# Reading a Binder Interface on YggX, Mutation by Mutation

Target, the Fe(2+)-trafficking protein YggX from Vibrio: MKTILCAKYGKELEALPKPPIKGELGEKVYQKLSAKGWRLWQMCQTIIINDQGLNLMEDGAIAHVMESLSEFLESNEIEKELLNKLVKQDVELPDDLLAIAKERGLLDESDDKKLEPEDMFYEA

Binder, the 91-residue starting minibinder: HRKLTIKEVQEIIAILKEIARIANQLLSAGASVSKVKKFIRKALPVLRELIEIMDKSDNKDPDDEATKLVDFAYFLAPILINLGETYLANN

Folding the sequences together gives this model.
Amino acid sequence: MKTILCAKYGKELEALPKPPIKGELGEKVYQKLSAKGWRLWQMCQTIIINDQGLNLMEDGAIAHVMESLSEFLESNEIEKELLNKLVKQDVELPDDLLAIAKERGLLDESDDKKLEPEDMFYEA
Amino acid sequence: HRKLTIKEVQEIIAILKEIARIANQLLSAGASVSKVKKFIRKALPVLRELIEIMDKSDNKDPDDEATKLVDFAYFLAPILINLGETYLANN
Repeated sequence: MKTILCAKYGKELEALPKPPIKGELGEKVYQKLSAKGWRLWQMCQTIIINDQGLNLMEDGAIAHVMESLSEFLESNEIEKELLNKLVKQDVELPDDLLAIAKERGLLDESDDKKLEPEDMFYEA
Repeated sequence: HRKLTIKEVQEIIAILKEIARIANQLLSAGASVSKVKKFIRKALPVLRELIEIMDKSDNKDPDDEATKLVDFAYFLAPILINLGETYLANN
């Protein structure tokens, strides 16, 4: 099992098996993020789409998500604002994100929530 | 490996957008979880096949319109897979 120092978690975690997208951005993801780091991005991506009401049928929406990934990769930590949004969006959190959120004082006893199905897919 | 034409990539993008449109339509119409899950299970293999087609493409010139369309489609397809897989995991 190959590991890398994950830019977001700051520790050695299982690497991605291959770049998950094409091009320079995909290579950057592959070199900077563990598999868990990529999963964190996927959760962030869902939040961005839901919060901003992005219509994926519009090309500008895709460009916006691309820019957000670039910004995500430039940060070497899991941002407090991202954790807060994950908690508030009723997203079921992985155990290690829950631990980090508790460490930062972002959880109370009722924070295990699930994503609503209608919030996954925005209107065409 | 060969270069995909603009028309070929436009067809791929149209398929991706149609998958997104149908999913949104089902959710907006209040389709059952079972019906939405059935659609997603059929759509995921199509999305993965389209990714494989683009993986094998030789479109590498960043100034070429077909390459720009491939890069766009290759970014969009995994988003749809992520949203679909998330729905299946949570329902």

## The site

YggX is a small bacterial protein linked to iron handling. The surface used here combines a loop around target Lys18 to Gly23, a second loop at target Asn55 to Met57, and helices that supply Gln42, Gln45, Thr46, Asp59, Ile62, Val65 and Met66. It is largely greasy, with charged residues at its edges.

The starting binder covers it mainly with helix 3. Its Phe75 sits among target Ile21, Ile62, Val65 and Met66, while Phe72 and Leu76 lie against Ile62. Helix 1 adds Lys17, paired with target Asp59, and Arg21, against target Met57. In helix 2, the backbone of Met54 hydrogen-bonds to target Lys22.

Every structure and every change in binding described here is a computed prediction, not a measurement. Each step alters the working design, the best design so far.

## p.Tyr87Ser

Problem: Tyr87 lies near the end of binder helix 3 and has no lasting contact with the target. The mutation replaces its large aromatic ring with a small polar side chain. Characterise the predicted binding outcome of p.Tyr87Ser.

Solution: Impaired binding is predicted, so the working design keeps Tyr87. The model does not place Ser87 reliably against the target. Since Tyr87 had no steady contact to lose, the contacts do not explain the result.

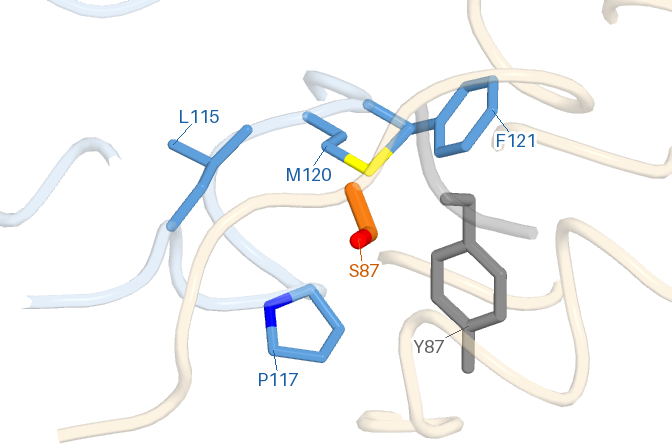
Close-up of p.Tyr87Ser laid onto the earlier design's pose, with the old side chain in gray, the new one in orange and target residues Leu115, Pro117, Met120 and Phe121 in blue. Throughout, dashed lines are the polar contacts of just the one model drawn; a bond that most other predictions lack is treated as absent in the text.

## p.Asp55Gln

Problem: Asp55, in binder helix 2, makes only slight contact with target Lys18 and Lys22. Glutamine is polar but uncharged. How does the p.Asp55Gln variant compare with the working design in predicted affinity for the target?

Solution: It is predicted to fall short, and Asp55 stays. No dependable position emerges for Gln55. A likely reason is charge: aspartate's negative charge suits two nearby lysines, and glutamine gives it up.

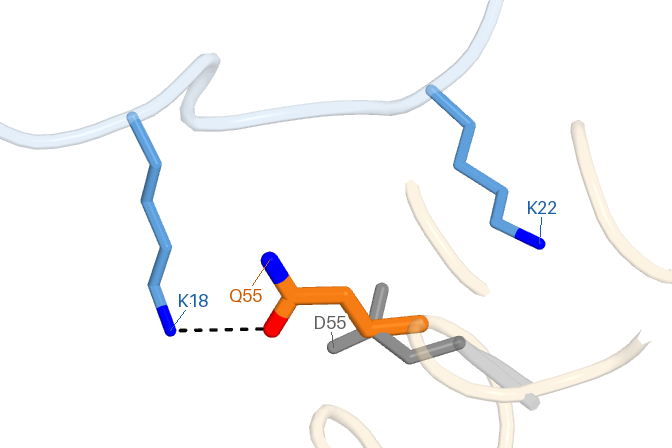
Close-up of p.Asp55Gln, with target residues Lys18 and Lys22.

## p.Leu27Arg + p.Leu80Lys

Problem: Leu27, in binder helix 1, has no steady target contact, and Leu80, in helix 3, only grazes target Leu56. Both become long, positively charged residues. Is the double variant predicted to strengthen or weaken binding?

Solution: It is predicted to weaken it, by a large margin, and neither mutation is carried forward. The model gives no trustworthy placement for either new side chain. Putting charge where there was greasy surface may be the cause, but the pair cannot show which mutation matters more.

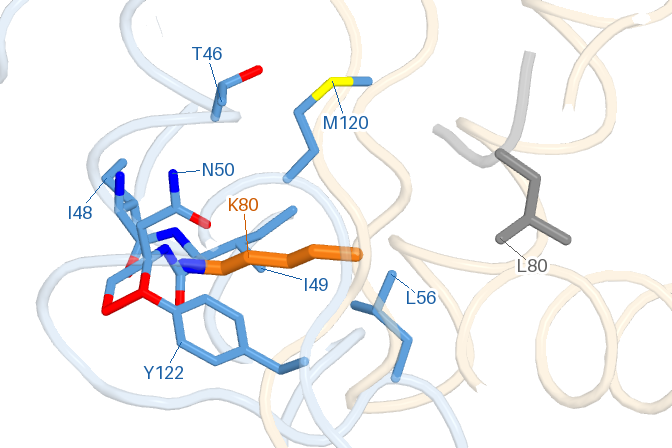
Close-up of p.Leu80Lys laid onto the earlier design's pose, with target residues Thr46, Ile48, Ile49, Asn50, Leu56, Met120 and Tyr122.

## p.Ile79Val + p.Tyr87Leu

Problem: Ile79, in binder helix 3, packs against target Gln45, Leu56 and Val65. Valine is slightly smaller. Tyr87, still without a steady contact, becomes leucine. Relative to the working design, is this variant predicted to be a tighter or a looser binder?

Solution: Looser, so both original residues remain. Neither replacement settles into a reliable position. The shorter Val79 may fill its space less well, but Tyr87 changed too, and the loss cannot be assigned to either position.

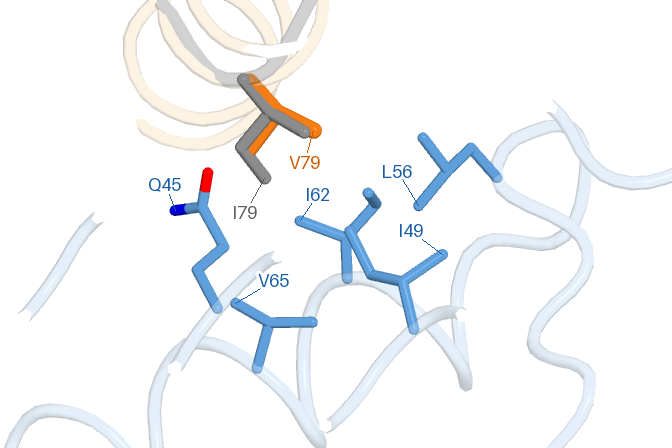
Close-up of p.Ile79Val laid onto the earlier design's pose, with target residues Gln45, Ile49, Leu56, Ile62 and Val65.

## p.Tyr74Glu + p.Leu76Ile

Problem: Tyr74, in binder helix 3, rests on target Ile21 and Lys22, and Leu76 on target Ile62. The first becomes acidic; the second changes only in shape. Describe how this variant is predicted to bind compared with the working design.

Solution: It is expected to bind more weakly, and both mutations are dropped. The new contacts cannot be read with confidence. Glutamate could attract Lys22, but it lacks the aromatic ring that also covered Ile21, which may be part of the cost. The share due to Leu76 is unknown.

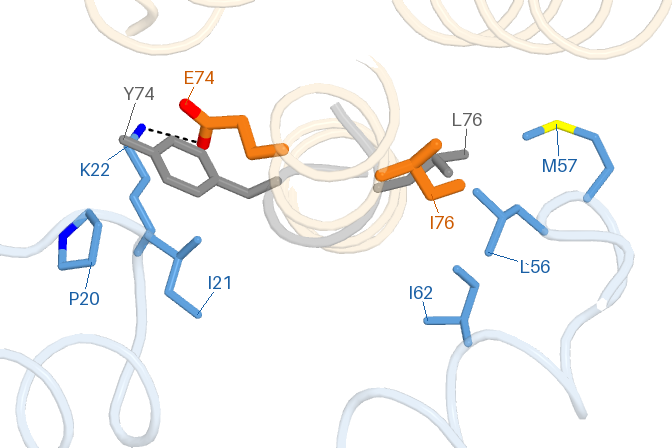
Close-up of p.Tyr74Glu + p.Leu76Ile, with target residues Pro20, Ile21, Lys22, Leu56, Met57 and Ile62.

## p.Leu76Tyr

Problem: The same Leu76, which packs on target Ile62, now becomes tyrosine, larger and aromatic with a polar hydroxyl. What is predicted to happen to binding?

Solution: It likely goes up, and by a large margin, so Tyr76 joins the working design. Its side chain hydrogen-bonds to the backbone of target Leu56 and still covers Ile62, while binder Ala20 now touches Leu56. Tyrosine probably suits this spot because it offers both greasy surface and a polar group.

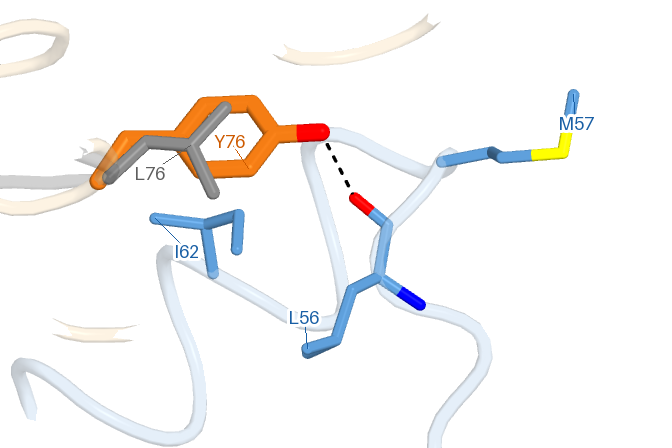
Close-up of p.Leu76Tyr, with target residues Leu56, Met57 and Ile62.

## p.Arg21Asn + p.Ile79Phe

Problem: Arg21, in binder helix 1, lies along target Met57. Ile79, in helix 3, now touches target Gln45, Ile62 and Val65. The first becomes shorter and uncharged, the second bulkier and aromatic. Characterise the predicted binding outcome of the pair.

Solution: Severely impaired binding is predicted, and the working design is unchanged. Neither new residue has a dependable placement. Asn21 may be too short to cover Met57 and Phe79 too large for its space, but the two effects are not separated.

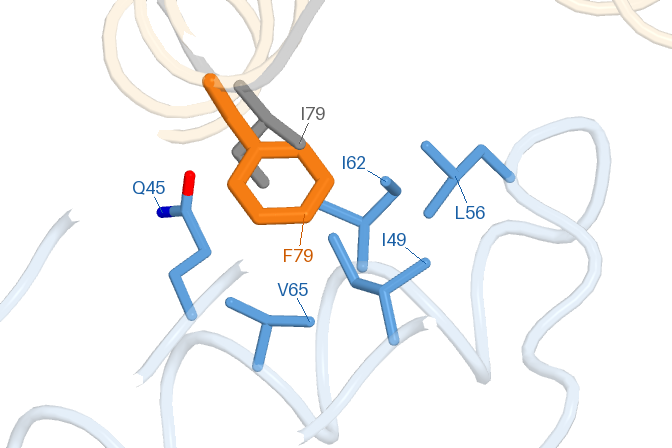
Close-up of p.Ile79Phe laid onto the earlier design's pose, with target residues Gln45, Ile49, Leu56, Ile62 and Val65.

## p.Leu83Met

Problem: Leu83, in binder helix 3, packs on target Thr46 and Ile49. Methionine is also greasy, but longer and more flexible. How does the p.Leu83Met variant compare with the working design in predicted affinity?

Solution: It is predicted to fall short, and Leu83 stays. Met83 keeps Ile49 and reaches Leu56 but leaves Thr46. Nearby, binder Phe75 loses Ile62, and Asn82 loses its packing on Gln42 and its hydrogen bond to that residue's backbone. These losses may outweigh the new contact.

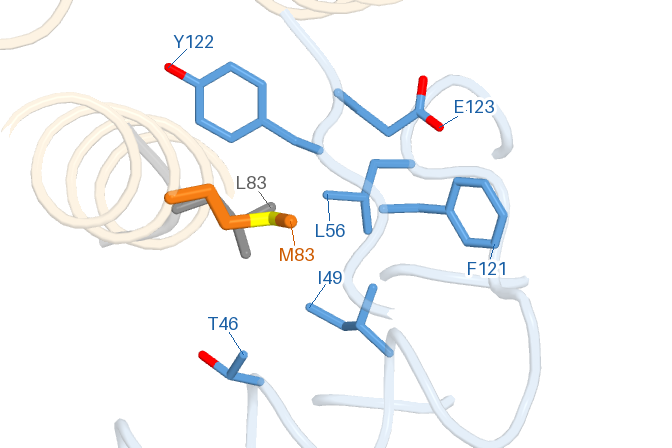
Close-up of p.Leu83Met, with target residues Thr46, Ile49, Leu56, Phe121, Tyr122 and Glu123.

## p.Phe75Val + p.Tyr76Lys

Problem: Phe75 fills a greasy patch formed by target Ile21, Ile62, Val65 and Met66. Its neighbour Tyr76 bonds to the Leu56 backbone and covers Ile62. Valine and lysine replace them. Is this variant predicted to strengthen or weaken binding?

Solution: It is predicted to weaken it greatly, so both aromatic residues remain. The model finds no reliable arrangement for the replacements. Losing two rings from a greasy surface is a plausible cause, though the share of each is unknown.

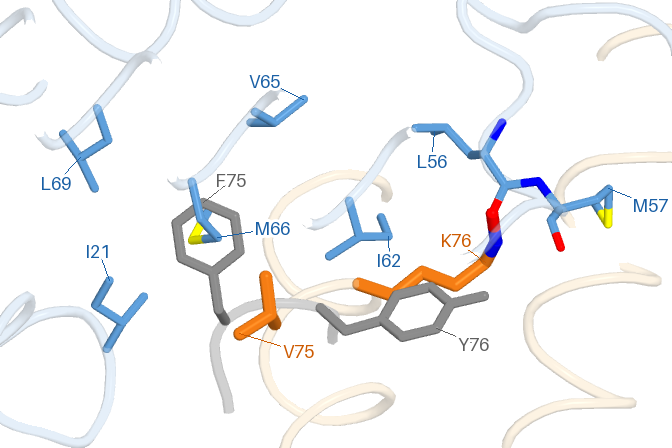
Close-up of p.Phe75Val + p.Tyr76Lys, with target residues Ile21, Leu56, Met57, Ile62, Val65, Met66 and Leu69.

## p.Tyr76Val

Problem: Here Tyr76 changes alone, to a small greasy residue with no polar group. Its present partners are target Ile62 and the backbone of Leu56. Relative to the working design, is the variant predicted to be tighter or looser?

Solution: Looser, and Tyr76 is kept. Val76 still meets Ile62 but cannot make the side-chain hydrogen bond to Leu56. Also gone are the Lys17 salt bridge with Asp59, Ala20's contact with Leu56 and Phe72's with Asp59. Greasiness alone seems insufficient here.

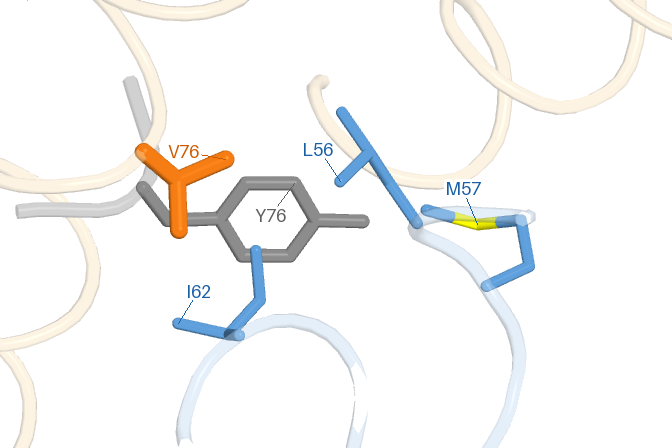
Close-up of p.Tyr76Val, with target residues Leu56, Met57 and Ile62.

## p.Phe72Asn

Problem: Phe72, in binder helix 3, packs against target Asp59 and Ile62. Asparagine is smaller and polar. Describe how the p.Phe72Asn variant is predicted to bind compared with the working design.

Solution: It is expected to bind far more weakly, and Phe72 stays. Asn72 merely brushes target Met66. Tyr76 gains packing on Leu56, but Ala20 loses that residue and Leu83 loses Thr46. The likely problem is a small polar group where greasy bulk had covered Ile62.

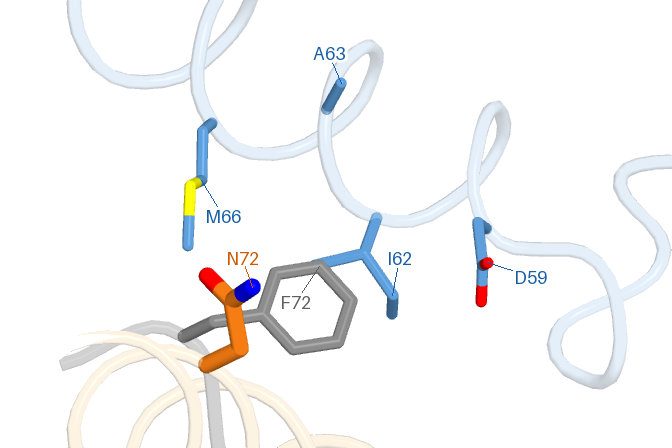
Close-up of p.Phe72Asn, with target residues Asp59, Ile62, Ala63 and Met66.

## p.Ala20Val

Problem: Ala20, in binder helix 1, touches target Leu56. Valine adds a little greasy bulk. What is predicted to happen to binding?

Solution: It likely goes up, and Val20 enters the working design. The new side chain keeps Leu56 and adds target Met57. Slightly more greasy surface against two greasy residues is a reasonable explanation.

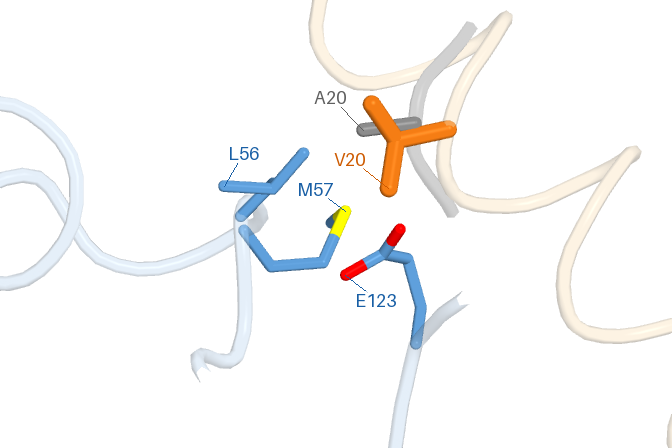
Close-up of p.Ala20Val, with target residues Leu56, Met57 and Glu123.

## p.Pro78Ala + p.Asn82His

Problem: Pro78, in binder helix 3, has no steady target contact. Asn82, one turn along, packs on target Gln42 and hydrogen-bonds to its backbone, to Gln45 and to Thr46. Characterise the predicted binding outcome of changing both.

Solution: Improved binding is predicted, and both mutations are carried forward. Yet Ala78 only skims Ile21, and His82 keeps just its packing on Gln42. Phe75 loses Ile62, Ile79 loses Gln45 and Leu83 loses Ile49. The contacts therefore do not explain the gain. Alanine generally suits a helix better than proline, which may contribute, but the pair is not separated.

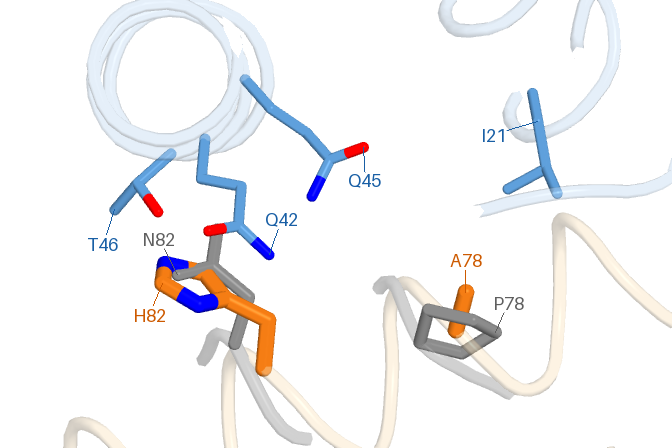
Close-up of p.Pro78Ala + p.Asn82His, with target residues Ile21, Gln42, Gln45 and Thr46.

## p.Pro62Arg

Problem: Pro62 sits in a binder loop and makes slight contact with target Glu24. Arginine brings length and positive charge. How does the p.Pro62Arg variant compare with the working design in predicted affinity?

Solution: It is predicted to match it closely, and Pro62 is retained. Arg62 comes near target Glu24 and Glu27, but only fleetingly. The charges are complementary, yet such loose contact may add little.

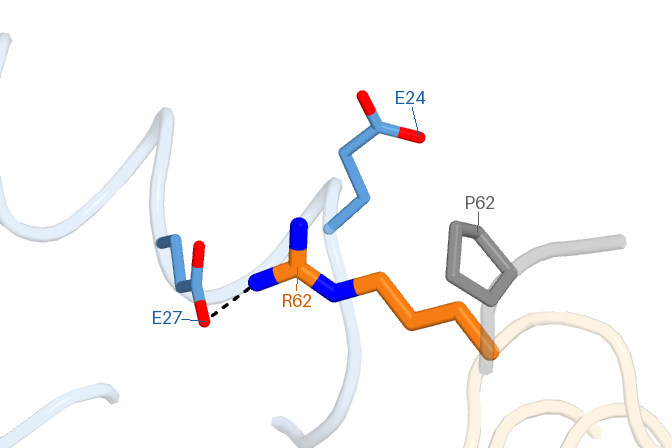
Close-up of p.Pro62Arg, with target residues Glu24 and Glu27.

## p.Thr86Glu

Problem: Thr86, late in binder helix 3, has no steady target contact. Glutamate is longer and negatively charged. Is the p.Thr86Glu variant predicted to strengthen or weaken binding?

Solution: Neither; predicted binding stays about the same, and Thr86 remains. Glu86 packs on target Thr46 and hydrogen-bonds to it, so a visible new contact does not guarantee a predicted gain. The contacts do not show what offsets it.

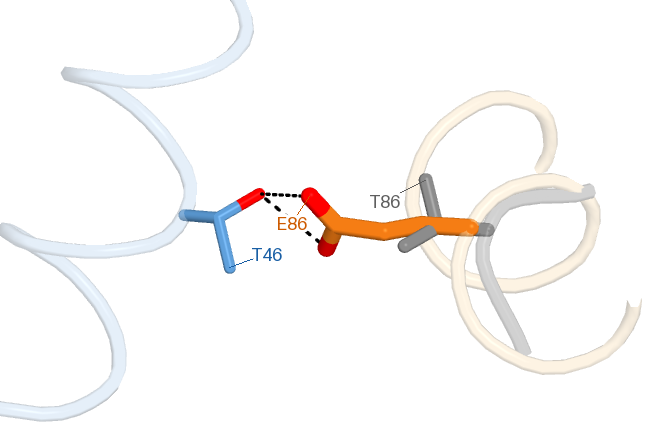
Close-up of p.Thr86Glu, with target residue Thr46.

## p.Phe75Lys

Problem: Phe75 now packs on target Ile21, Val65, Met66 and Leu69. This mutation changes it alone, to a long, positively charged residue. Relative to the working design, is the variant predicted to be tighter or looser?

Solution: Much looser, so Phe75 stays. Lys75 still touches Ile21 and Met66 but loses Val65 and Leu69. Ile79 gains Gln45 and Met66, and His82 gains a hydrogen bond to the Gln42 backbone, without rescuing the prediction. A charged group is probably a poor fit for this greasy patch.

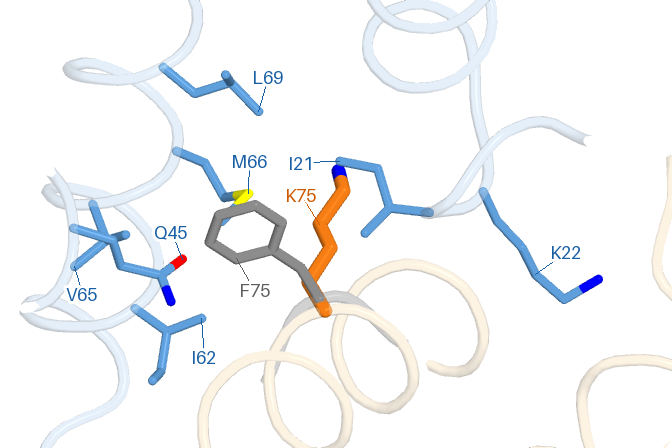
Close-up of p.Phe75Lys, with target residues Ile21, Lys22, Gln45, Ile62, Val65, Met66 and Leu69.

## p.Phe72Leu

Problem: Phe72 again packs on target Asp59 and Ile62. Leucine has no ring but remains greasy. Describe how the p.Phe72Leu variant is predicted to bind compared with the working design.

Solution: It is expected to bind about as well, and Phe72 is retained. Leu72 keeps Ile62, gains Met66 and leaves Asp59. Tyr76 adds Leu56, while Ile79 exchanges Ile62 for Gln45. Greasy bulk may matter more here than an aromatic ring.

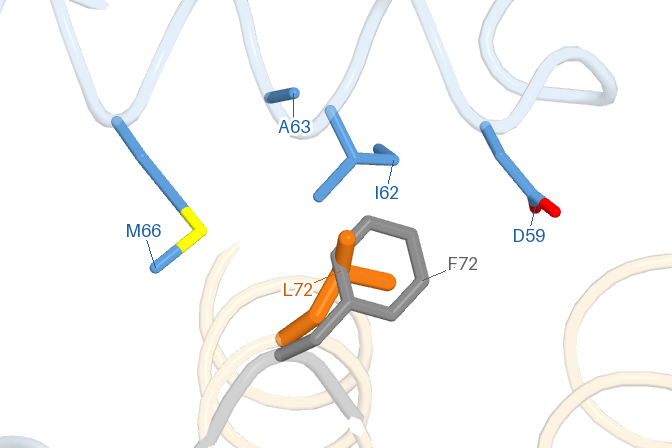
Close-up of p.Phe72Leu, with target residues Asp59, Ile62, Ala63 and Met66.

## The best design

The best design overall is the one carrying p.Ala20Val + p.Leu76Tyr + p.Pro78Ala + p.Asn82His. It is predicted to bind far better than the starting binder.

Final binder: HRKLTIKEVQEIIAILKEIVRIANQLLSAGASVSKVKKFIRKALPVLRELIEIMDKSDNKDPDDEATKLVDFAYFYAAILIHLGETYLANN

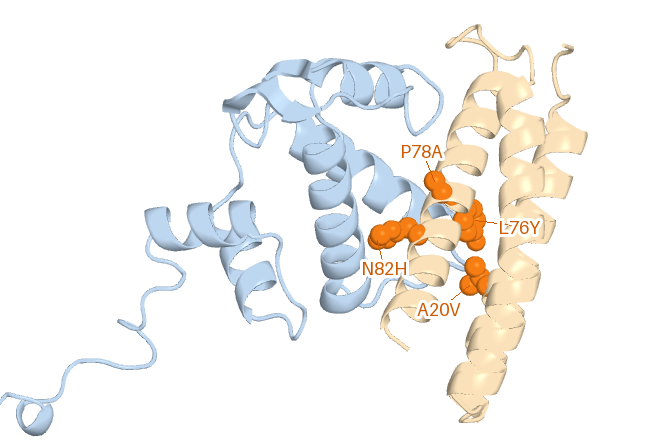
The whole final complex, with the target in pale blue, the binder in pale orange and the side chains that differ from the start as orange spheres.

## What this target wants from a binder

The predictions favor a greasy helix 3 face with a few well-placed polar groups. Position 75 calls for phenylalanine against target Ile21, Val65, Met66 and Leu69; lysine alone is predicted to be very costly. Position 72 accepts phenylalanine or leucine over Ile62, but not asparagine. Position 76 favors tyrosine, which covers Ile62 and bonds to the Leu56 backbone; leucine and valine both fare worse.

Smaller fits matter too. Valine is favored over alanine at position 20, beside target Leu56 and Met57, and leucine over methionine at position 83. At the edge, Asp55 is worth keeping near target Lys18 and Lys22.

Other lessons are less certain. Keeping Tyr74, Ile79 and Arg21 looks prudent, but they changed only alongside other residues. Tyr87 also seems worth keeping, for reasons the contacts do not reveal. Alanine at 78 and histidine at 82 are favored only as a pair. Positions 62 and 86 tolerate the changes tried, without predicted benefit.

Above all, the predictions advise against placing charged or small polar side chains in the greasy centre, and against judging a mutation by its new contacts alone.